# Editing a minibinder against a DUF3303 protein

A small alanine sits amid acidic side chains on our target, a DUF3303 domain-containing protein. An aspartate lies one helical turn before it, and a glutamate and another aspartate follow in a loop.

Target sequence: MPKFMVIETFKPNCRDLAYERFHQQGRLLPSGLHYLDSWLEANGNRCFQLMETSDIALFDQWIAHWEDLVSFEVIELGEKPQL

Starting 94-residue minibinder: DELAKRLVKEFEEKLKKAGVKPQVVKRLTIIYSNILSVFLKVEPEEREEFFEMLLETVEKILKEKGGPKVTEKSIKELFNLLRKMQEEFMKANQ

Modelled complex:
């Protein structure tokens, strides 16, 4: 199943509002879009979230719930590097 | 809350009249509904910037995904509506 790195950047002064929505309503994922793991950037400005789905249209559906507070970049991941 | 529902409905109807694709209408109405639900929690001195970020988000989505019937004129008319509705929302909520 294709994997994606989703970079989430809080809009100015929206972090607390985003956490409040998350605590009240959860991640609001549509069926078929899966959260695997995430890491906050060390400076706290962005979140790097590993996700997977076979239907990329689900990202727009999911993002609609959050893009008043959060900016998103969705990057499709390829194969592991051969090192 | 009745005012927020009416404003969201009014925005939805204007989007449809502008020929915006149905899935984009749904996305933008969710965004605007969410904005109204949190707007009064934003510090008063930050509210103007927060509203301008809504307009930027709406413009980007309309230009990228709104469909071939969406014009610069229709985006300007949608912005005029959003500004008018925001003034009405703030007046009603002090």
């Amino acid at each position: 199943m294709p994997k994606f790195m989703v970079i989430e950047t809080f809009k100015p002064n929206c972090r607390d509002l985003a956490y409040e929505r998350f605590h009240q309503q959860g991640r609001l994922l549509p069926s078929g879009l899966h959260y695997l793991d995430s890491w906050l950037e060390a400076n706290g400005n962005r979140c790097f979230q590993l996700m997977e789905t076979s239907d990329i249209a689900l990202f727009d559906q999911w993002i609609a719930h959050w893009e008043d507070l959060v900016s998103f970049e969705v990057i499709e991941l390829g194969e592991k590097p051969q090192l | 809350d009745e005012l927020a529902k009416r404003l969201v409905k009014e925005f939805e109807e204007k989007l449809k009249k502008a020929g915006v694709k149905p899935q984009v209408v749904k996305r933008l109405t969710i965004i605007y509904s969410n904005i109204l639900s949190v707007f009064l929690k934003v510090e008063p001195e930050e509210r103007e910037e927060f509203f301008e970020m809504l307009l930027e988000t709406v413009e980007k989505i309309l230009k990228e995904k709104g469909g071939p019937k969406v014009t610069e004129k229709s985006i300007k008319e949608l912005f005029n509506l959003l500004r008018k509705m925001q003034e009405e929302f703030m007046k009603a909520n002090q």

Every structure and outcome here is computed, not measured. Each step edits the binder and compares the variant with the incumbent, the best design so far.

## Step 1: V24T

Problem: Binder Val24, in helix 2, has no steady target contact. How does V24T change predicted binding?

Solution: It erodes it. Thr24 has no steady partner either, so the contacts don't explain the loss.

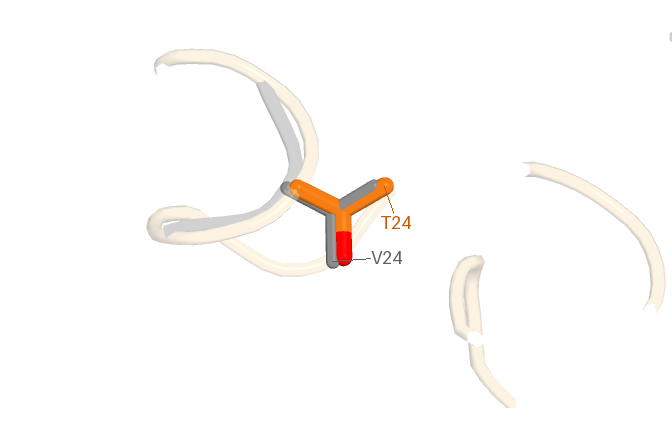
V24T, with no target residue close enough to draw; close-ups show old side chains in gray, new ones in orange and target residues in blue. These views use one predicted model apiece and draw its polar contacts as dashes; only those that persist from model to model count as bonds in the text.

## Step 2: I31R/V58I

Problem: Binder Ile31, in helix 2, rests against target Glu67, while Val58, in helix 3, has no lasting contact. Would I31R/V58I be predicted to bind better or worse?

Solution: Much worse. No reliable complex emerges, and the pair alone cannot show which edit is responsible.

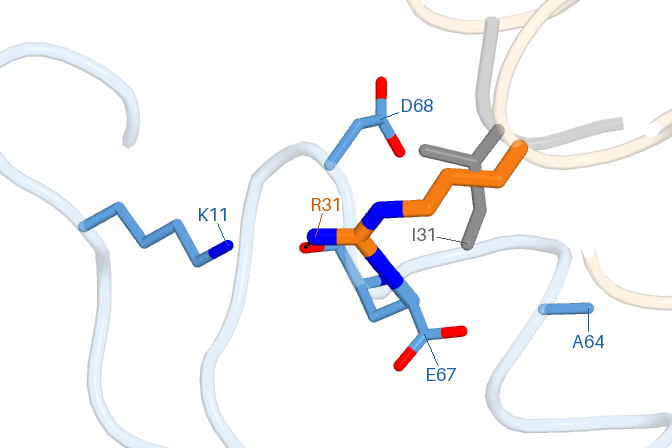
I31R with target Lys11, Ala64, Glu67 and Asp68.

## Step 3: I31R

Problem: Is I31R alone, replacing the isoleucine against target Glu67, expected to increase affinity?

Solution: No; a large decrease is expected, again without a trustworthy pose. Arginine is enough to do the damage, despite the acidic neighbor. The spot may need a compact hydrophobic side chain.

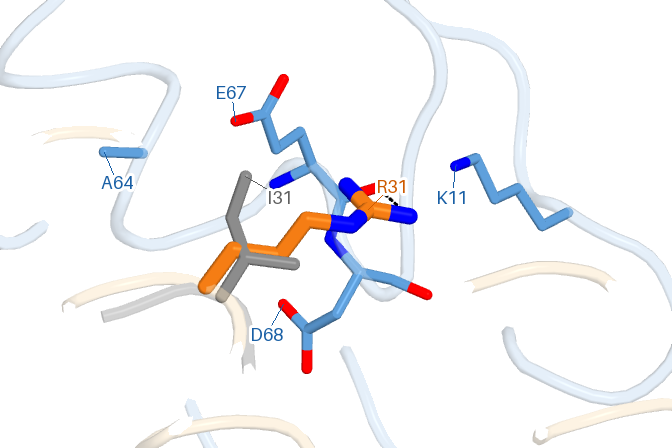
I31R beside target Lys11, Ala64, Glu67 and Asp68.

## Step 4: R27F/I31F

Problem: Binder Arg27, in helix 2, forms salt bridges with target Asp60 and Glu67 and lies against Ala64; Ile31 touches Glu67. Does R27F/I31F send predicted binding up, down or leave it flat?

Solution: Far down, with no dependable pose. Phenylalanine cannot form salt bridges, and the rings may fit poorly.

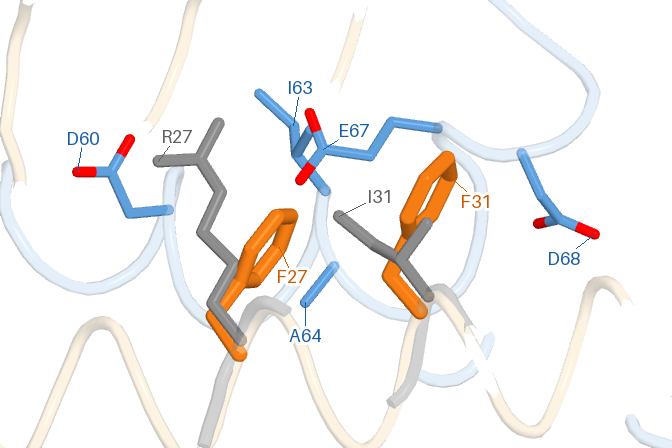
R27F/I31F laid onto the earlier pose, with target Asp60, Ile63, Ala64, Glu67 and Asp68.

## Step 5: K41M/E46I

Problem: Binder Lys41, in helix 2, touches target Leu17 and pairs with Glu20. Binder Glu46, in helix 3, hydrogen-bonds to target Asn13. Is K41M/E46I predicted to bind less well?

Solution: Yes, far less well, and its placement is uncertain. Both edits remove polar groups that had partners, so either could matter.

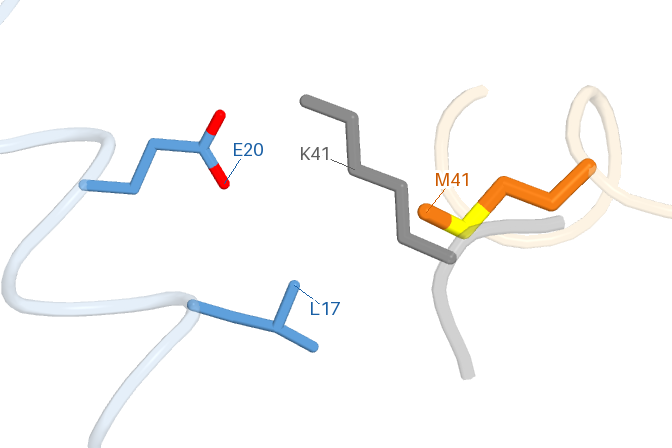
K41M laid onto the earlier pose, with target Leu17 and Glu20.

## Step 6: I31A/E46D

Problem: Binder Ile31 contacts target Glu67, and Glu46 bonds to target Asn13. Does shortening both, with I31A/E46D, retain less predicted affinity?

Solution: Yes, much less, with no convincing complex. Alanine may leave a packing gap, though this step cannot separate the edits.

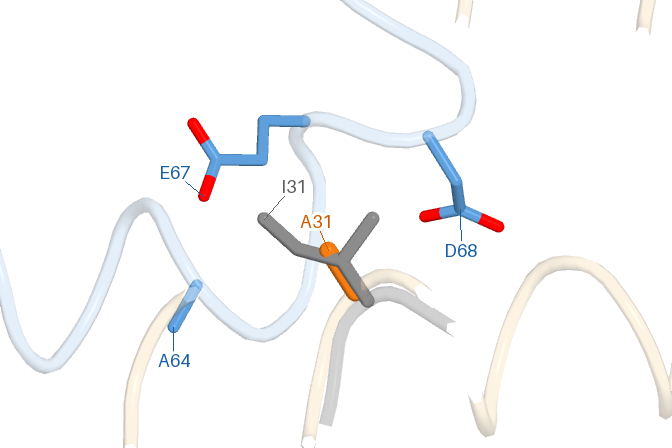
I31A with target Ala64, Glu67 and Asp68.

## Step 7: V42L

Problem: Binder Val42, in a loop, only grazes target Leu17. What does V42L do to modelled binding?

Solution: It erodes it sharply, leaving no reliable pose. So faint an original contact offers little explanation.

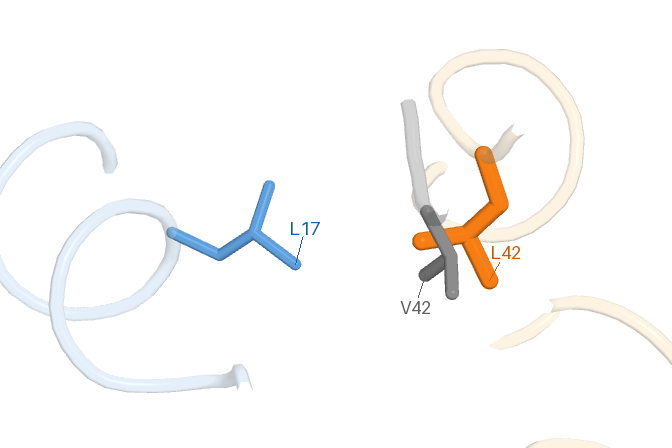
V42L with target Leu17.

## Step 8: M53D/L54N

Problem: In binder helix 3, Met53 lies against target Lys11 and Pro12, while Leu54 has no steady partner. Would M53D/L54N be predicted to bind better or worse?

Solution: Much better, and it becomes the incumbent. Asp53 only brushes Lys11 and Pro12, but Asn54 hydrogen-bonds to Lys11 and the backbone of target Asp68, and packs against Asp68. Binder Arg27 gains packing with Asp60, while Ile35 and Phe50 lose theirs with Asp68 and Leu69, respectively.

An amide can both donate and accept hydrogen bonds, which plausibly suits this polar patch, although the gain belongs to the pair of edits.

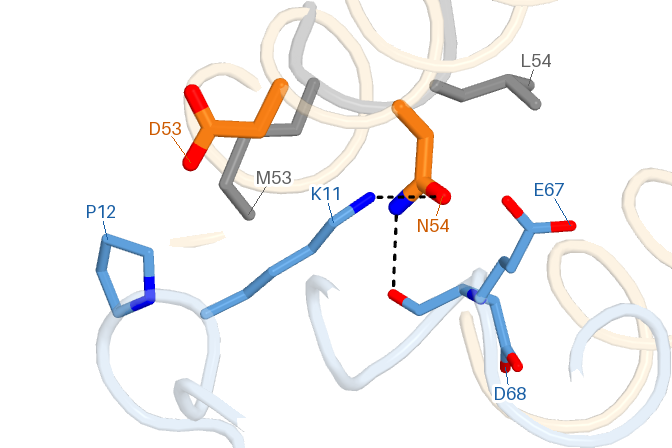
M53D/L54N with target Lys11, Pro12, Glu67 and Asp68.

## Step 9: E46D/N54M

Problem: Binder Glu46 bonds to target Asn13, and Asn54 links target Lys11 and Asp68. Is E46D/N54M expected to increase affinity?

Solution: No; a decrease is expected. Asp46 touches Asn13 without the hydrogen bond, and Met54 makes no lasting contact. Binder Ile35 and Phe50 recover their earlier packing, and Asp53 settles against Lys11, but this apparently cannot offset the lost bonds.

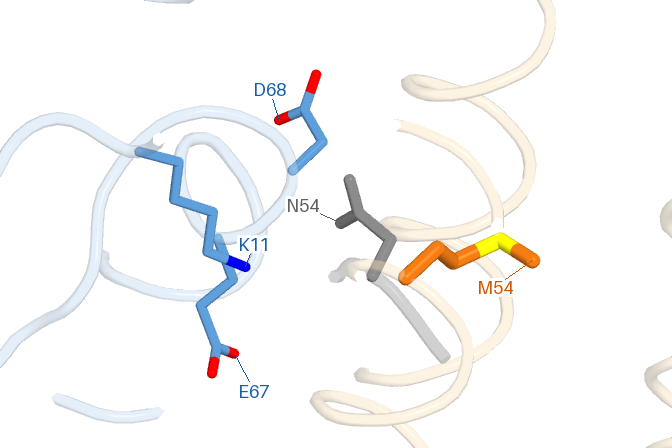
N54M with target Lys11, Glu67 and Asp68.

## Step 10: R27Q/V38S

Problem: Binder Arg27 bridges target Asp60 and Glu67, while Val38, also in helix 2, skims target Arg21, Asp68 and Leu69. With R27Q/V38S, is predicted binding up, down or flat?

Solution: Steeply down. Ser38 gains hydrogen bonds to Arg21 and Asp68, but Gln27 merely rests against Asp60. The missing salt bridges and Ala64 contact may outweigh those gains.

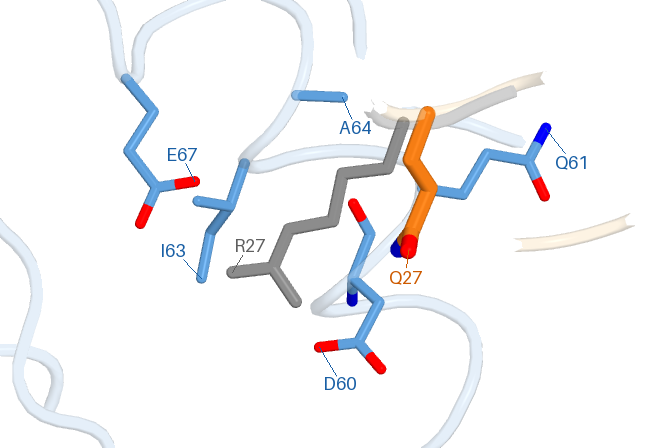
R27Q with target Asp60, Gln61, Ile63, Ala64 and Glu67.

## Step 11: N34S

Problem: Binder Asn34, in helix 2, touches target Arg21 and Asp68 and hydrogen-bonds to the His65 backbone. Is N34S predicted to bind less well?

Solution: Yes, far less well. Ser34 keeps only the Asp68 contact. It is polar, but probably too short to reach the other partners.

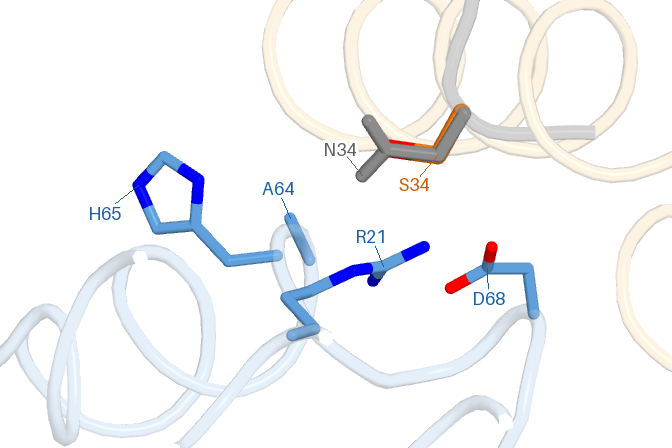
N34S with target Arg21, Ala64, His65 and Asp68.

## Step 12: E46D

Problem: Binder Glu46 touches and hydrogen-bonds to target Asn13. Does E46D alone retain less predicted affinity?

Solution: No, about the same, so the incumbent stays. Asp46 preserves both interactions, suggesting either acid can reach. That points to N54M as the likely cause of the loss in step 9.

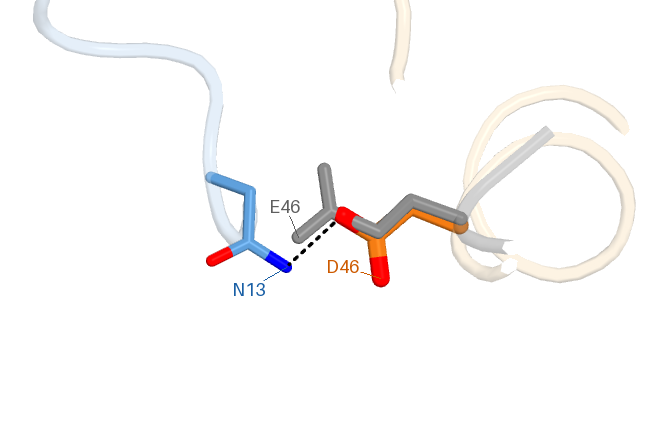
E46D with target Asn13.

## Step 13: K5E

Problem: Binder Lys5, in helix 1, has no regular target partner. How does K5E change predicted binding?

Solution: It leaves it essentially as is, and is not kept. Glu5 also stays clear of the target, presumably why reversing the charge matters little.

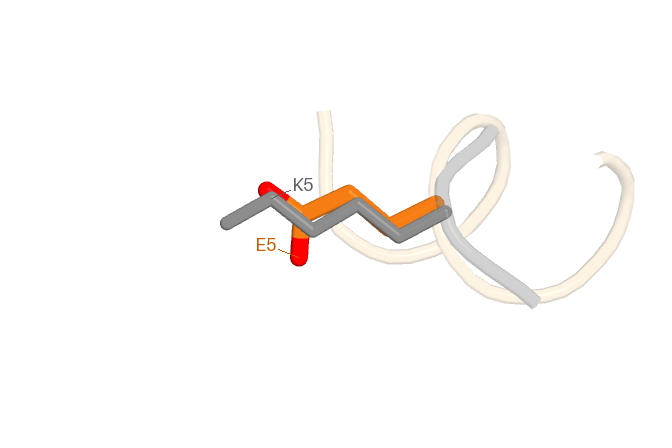
K5E, with no target residue near enough to draw.

## Step 14: R27K/D53A

Problem: Binder Arg27 pairs with target Asp60 and Glu67 and packs against Asp60 and Ala64. Binder Asp53 brushes target Lys11 and Pro12. Would R27K/D53A be predicted to bind better or worse?

Solution: Much worse. Lys27 keeps the salt bridges but loses the packing, and Ala53 remains a glancing contact. Arginine's broad, flat tip may matter, or Asp53's charge near Lys11 may help; the pair leaves this open.

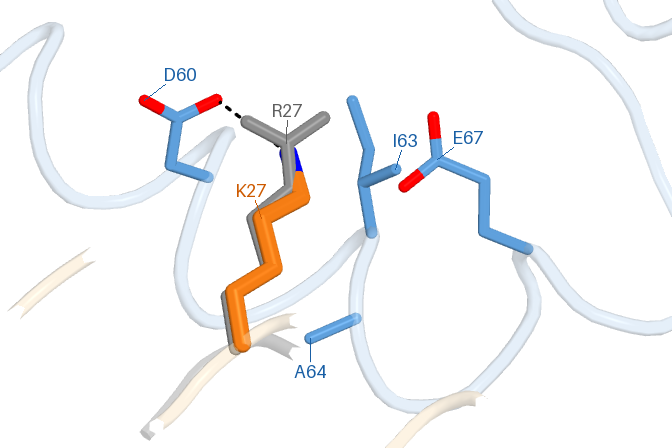
R27K with target Asp60, Ile63, Ala64 and Glu67.

## Step 15: N34D/V38H

Problem: Binder Asn34 bonds to the target's His65 backbone and touches Arg21 and Asp68; Val38 grazes Arg21, Asp68 and Leu69. Is N34D/V38H expected to increase affinity?

Solution: No; a large decrease is expected, with no credible pose. Aspartate lacks asparagine's hydrogen-bond donor and could repel Asp68, while histidine may crowd its neighbors.

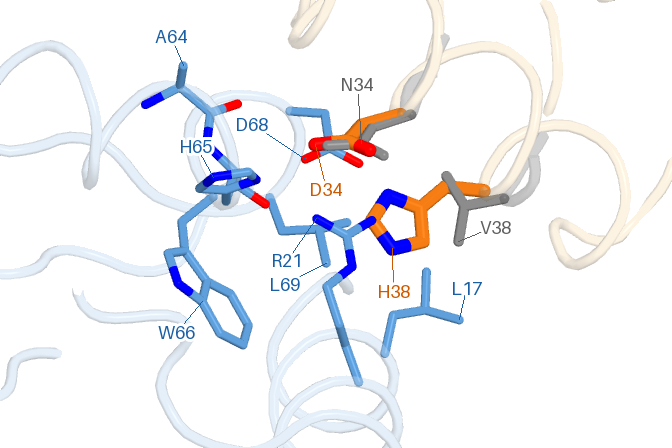
N34D/V38H laid onto the earlier pose, with target residues including Arg21, His65, Asp68 and Leu69.

## Step 16: I35A

Problem: Binder Ile35, in helix 2, now makes only faint contact with target Asp68. With I35A, is predicted binding up, down or flat?

Solution: Up, making this the incumbent. Ala35 is just as marginal a contact, but binder Ile31 now packs against Asp68. The smaller, helix-friendly residue may let its neighbor settle closer.

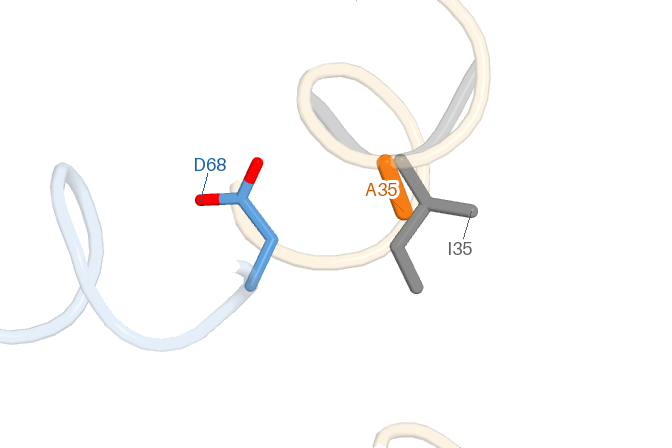
I35A with target Asp68.

## Step 17: I31R

Problem: Binder Ile31 now contacts target Ala64, Glu67 and Asp68. Is I31R predicted to bind less well in this setting?

Solution: Yes, far less well. Arg31 keeps only the Glu67 contact and brings positive charge close to target Lys11, while binder Asn54 loses its packing against Asp68. Repulsion and poorer fit probably both contribute.

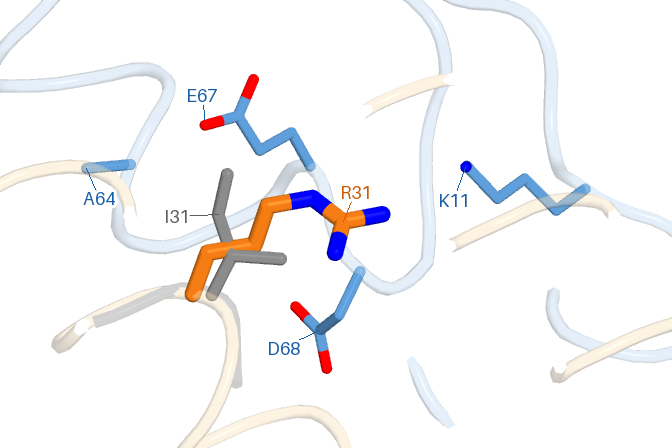
I31R among target Lys11, Ala64, Glu67 and Asp68.

## Step 18: V42L

Problem: Binder Val42 still just skims target Leu17. Does V42L on this incumbent retain less predicted affinity?

Solution: No, about the same, and it is not kept. Leu42 brushes target Asn13 and Leu17. Binder Val38 and Phe50 gain packing with Leu69 and Asp68, respectively, while Glu46 loses its bond to Asn13, perhaps an even trade. The contrast with step 7 suggests that tolerance depends on the surrounding design.

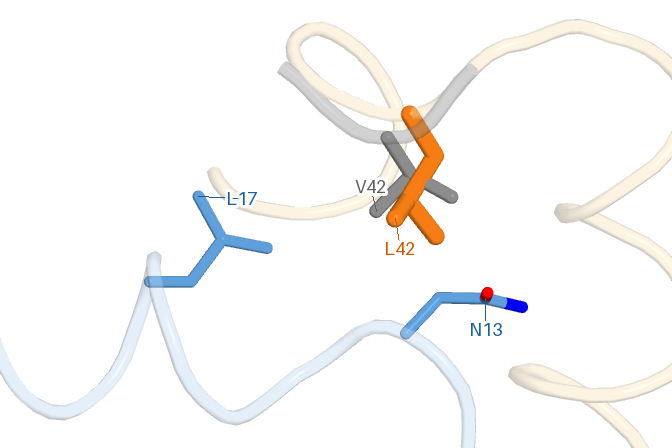
V42L with target Asn13 and Leu17.

## What this target wants

The best design carries I35A/M53D/L54N. Its interface is modelled with confidence, and it is predicted to bind far better than the start.

Final sequence: DELAKRLVKEFEEKLKKAGVKPQVVKRLTIIYSNALSVFLKVEPEEREEFFEDNLETVEKILKEKGGPKVTEKSIKELFNLLRKMQEEFMKANQ

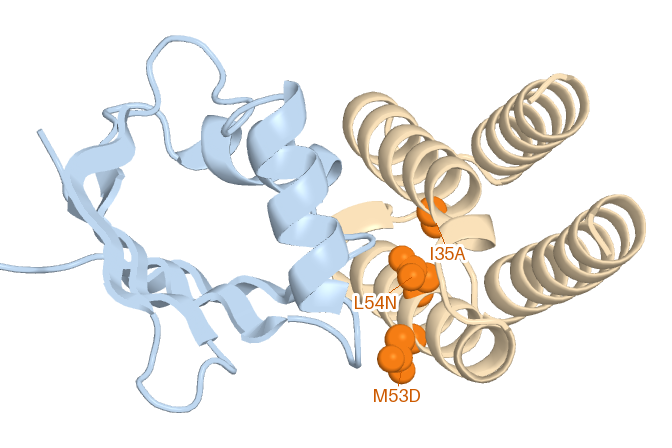
The final complex, with the target pale blue, the binder pale orange and side chains changed from the start as orange spheres.

On binder helix 2, the predictions favor Arg27 spanning target Asp60 and Glu67, hydrophobic Ile31 against Ala64, Glu67 and Asp68, and the amide of Asn34 reaching the His65 backbone. A small alanine suits position 35, and Lys41 pairs with target Glu20.

On helix 3, they favor Asp53 together with Asn54, which links target Lys11 to the Asp68 backbone. Either acid serves at 46, facing Asn13. Binder Ile30, Glu49, Phe50, Thr57 and Lys65 also make contacts but go untested.

The predictions argue against arginine at 31, serine at 34, threonine at 24 and probably methionine at 54. Every variant replacing Arg27 also fares poorly, though each carries a second edit.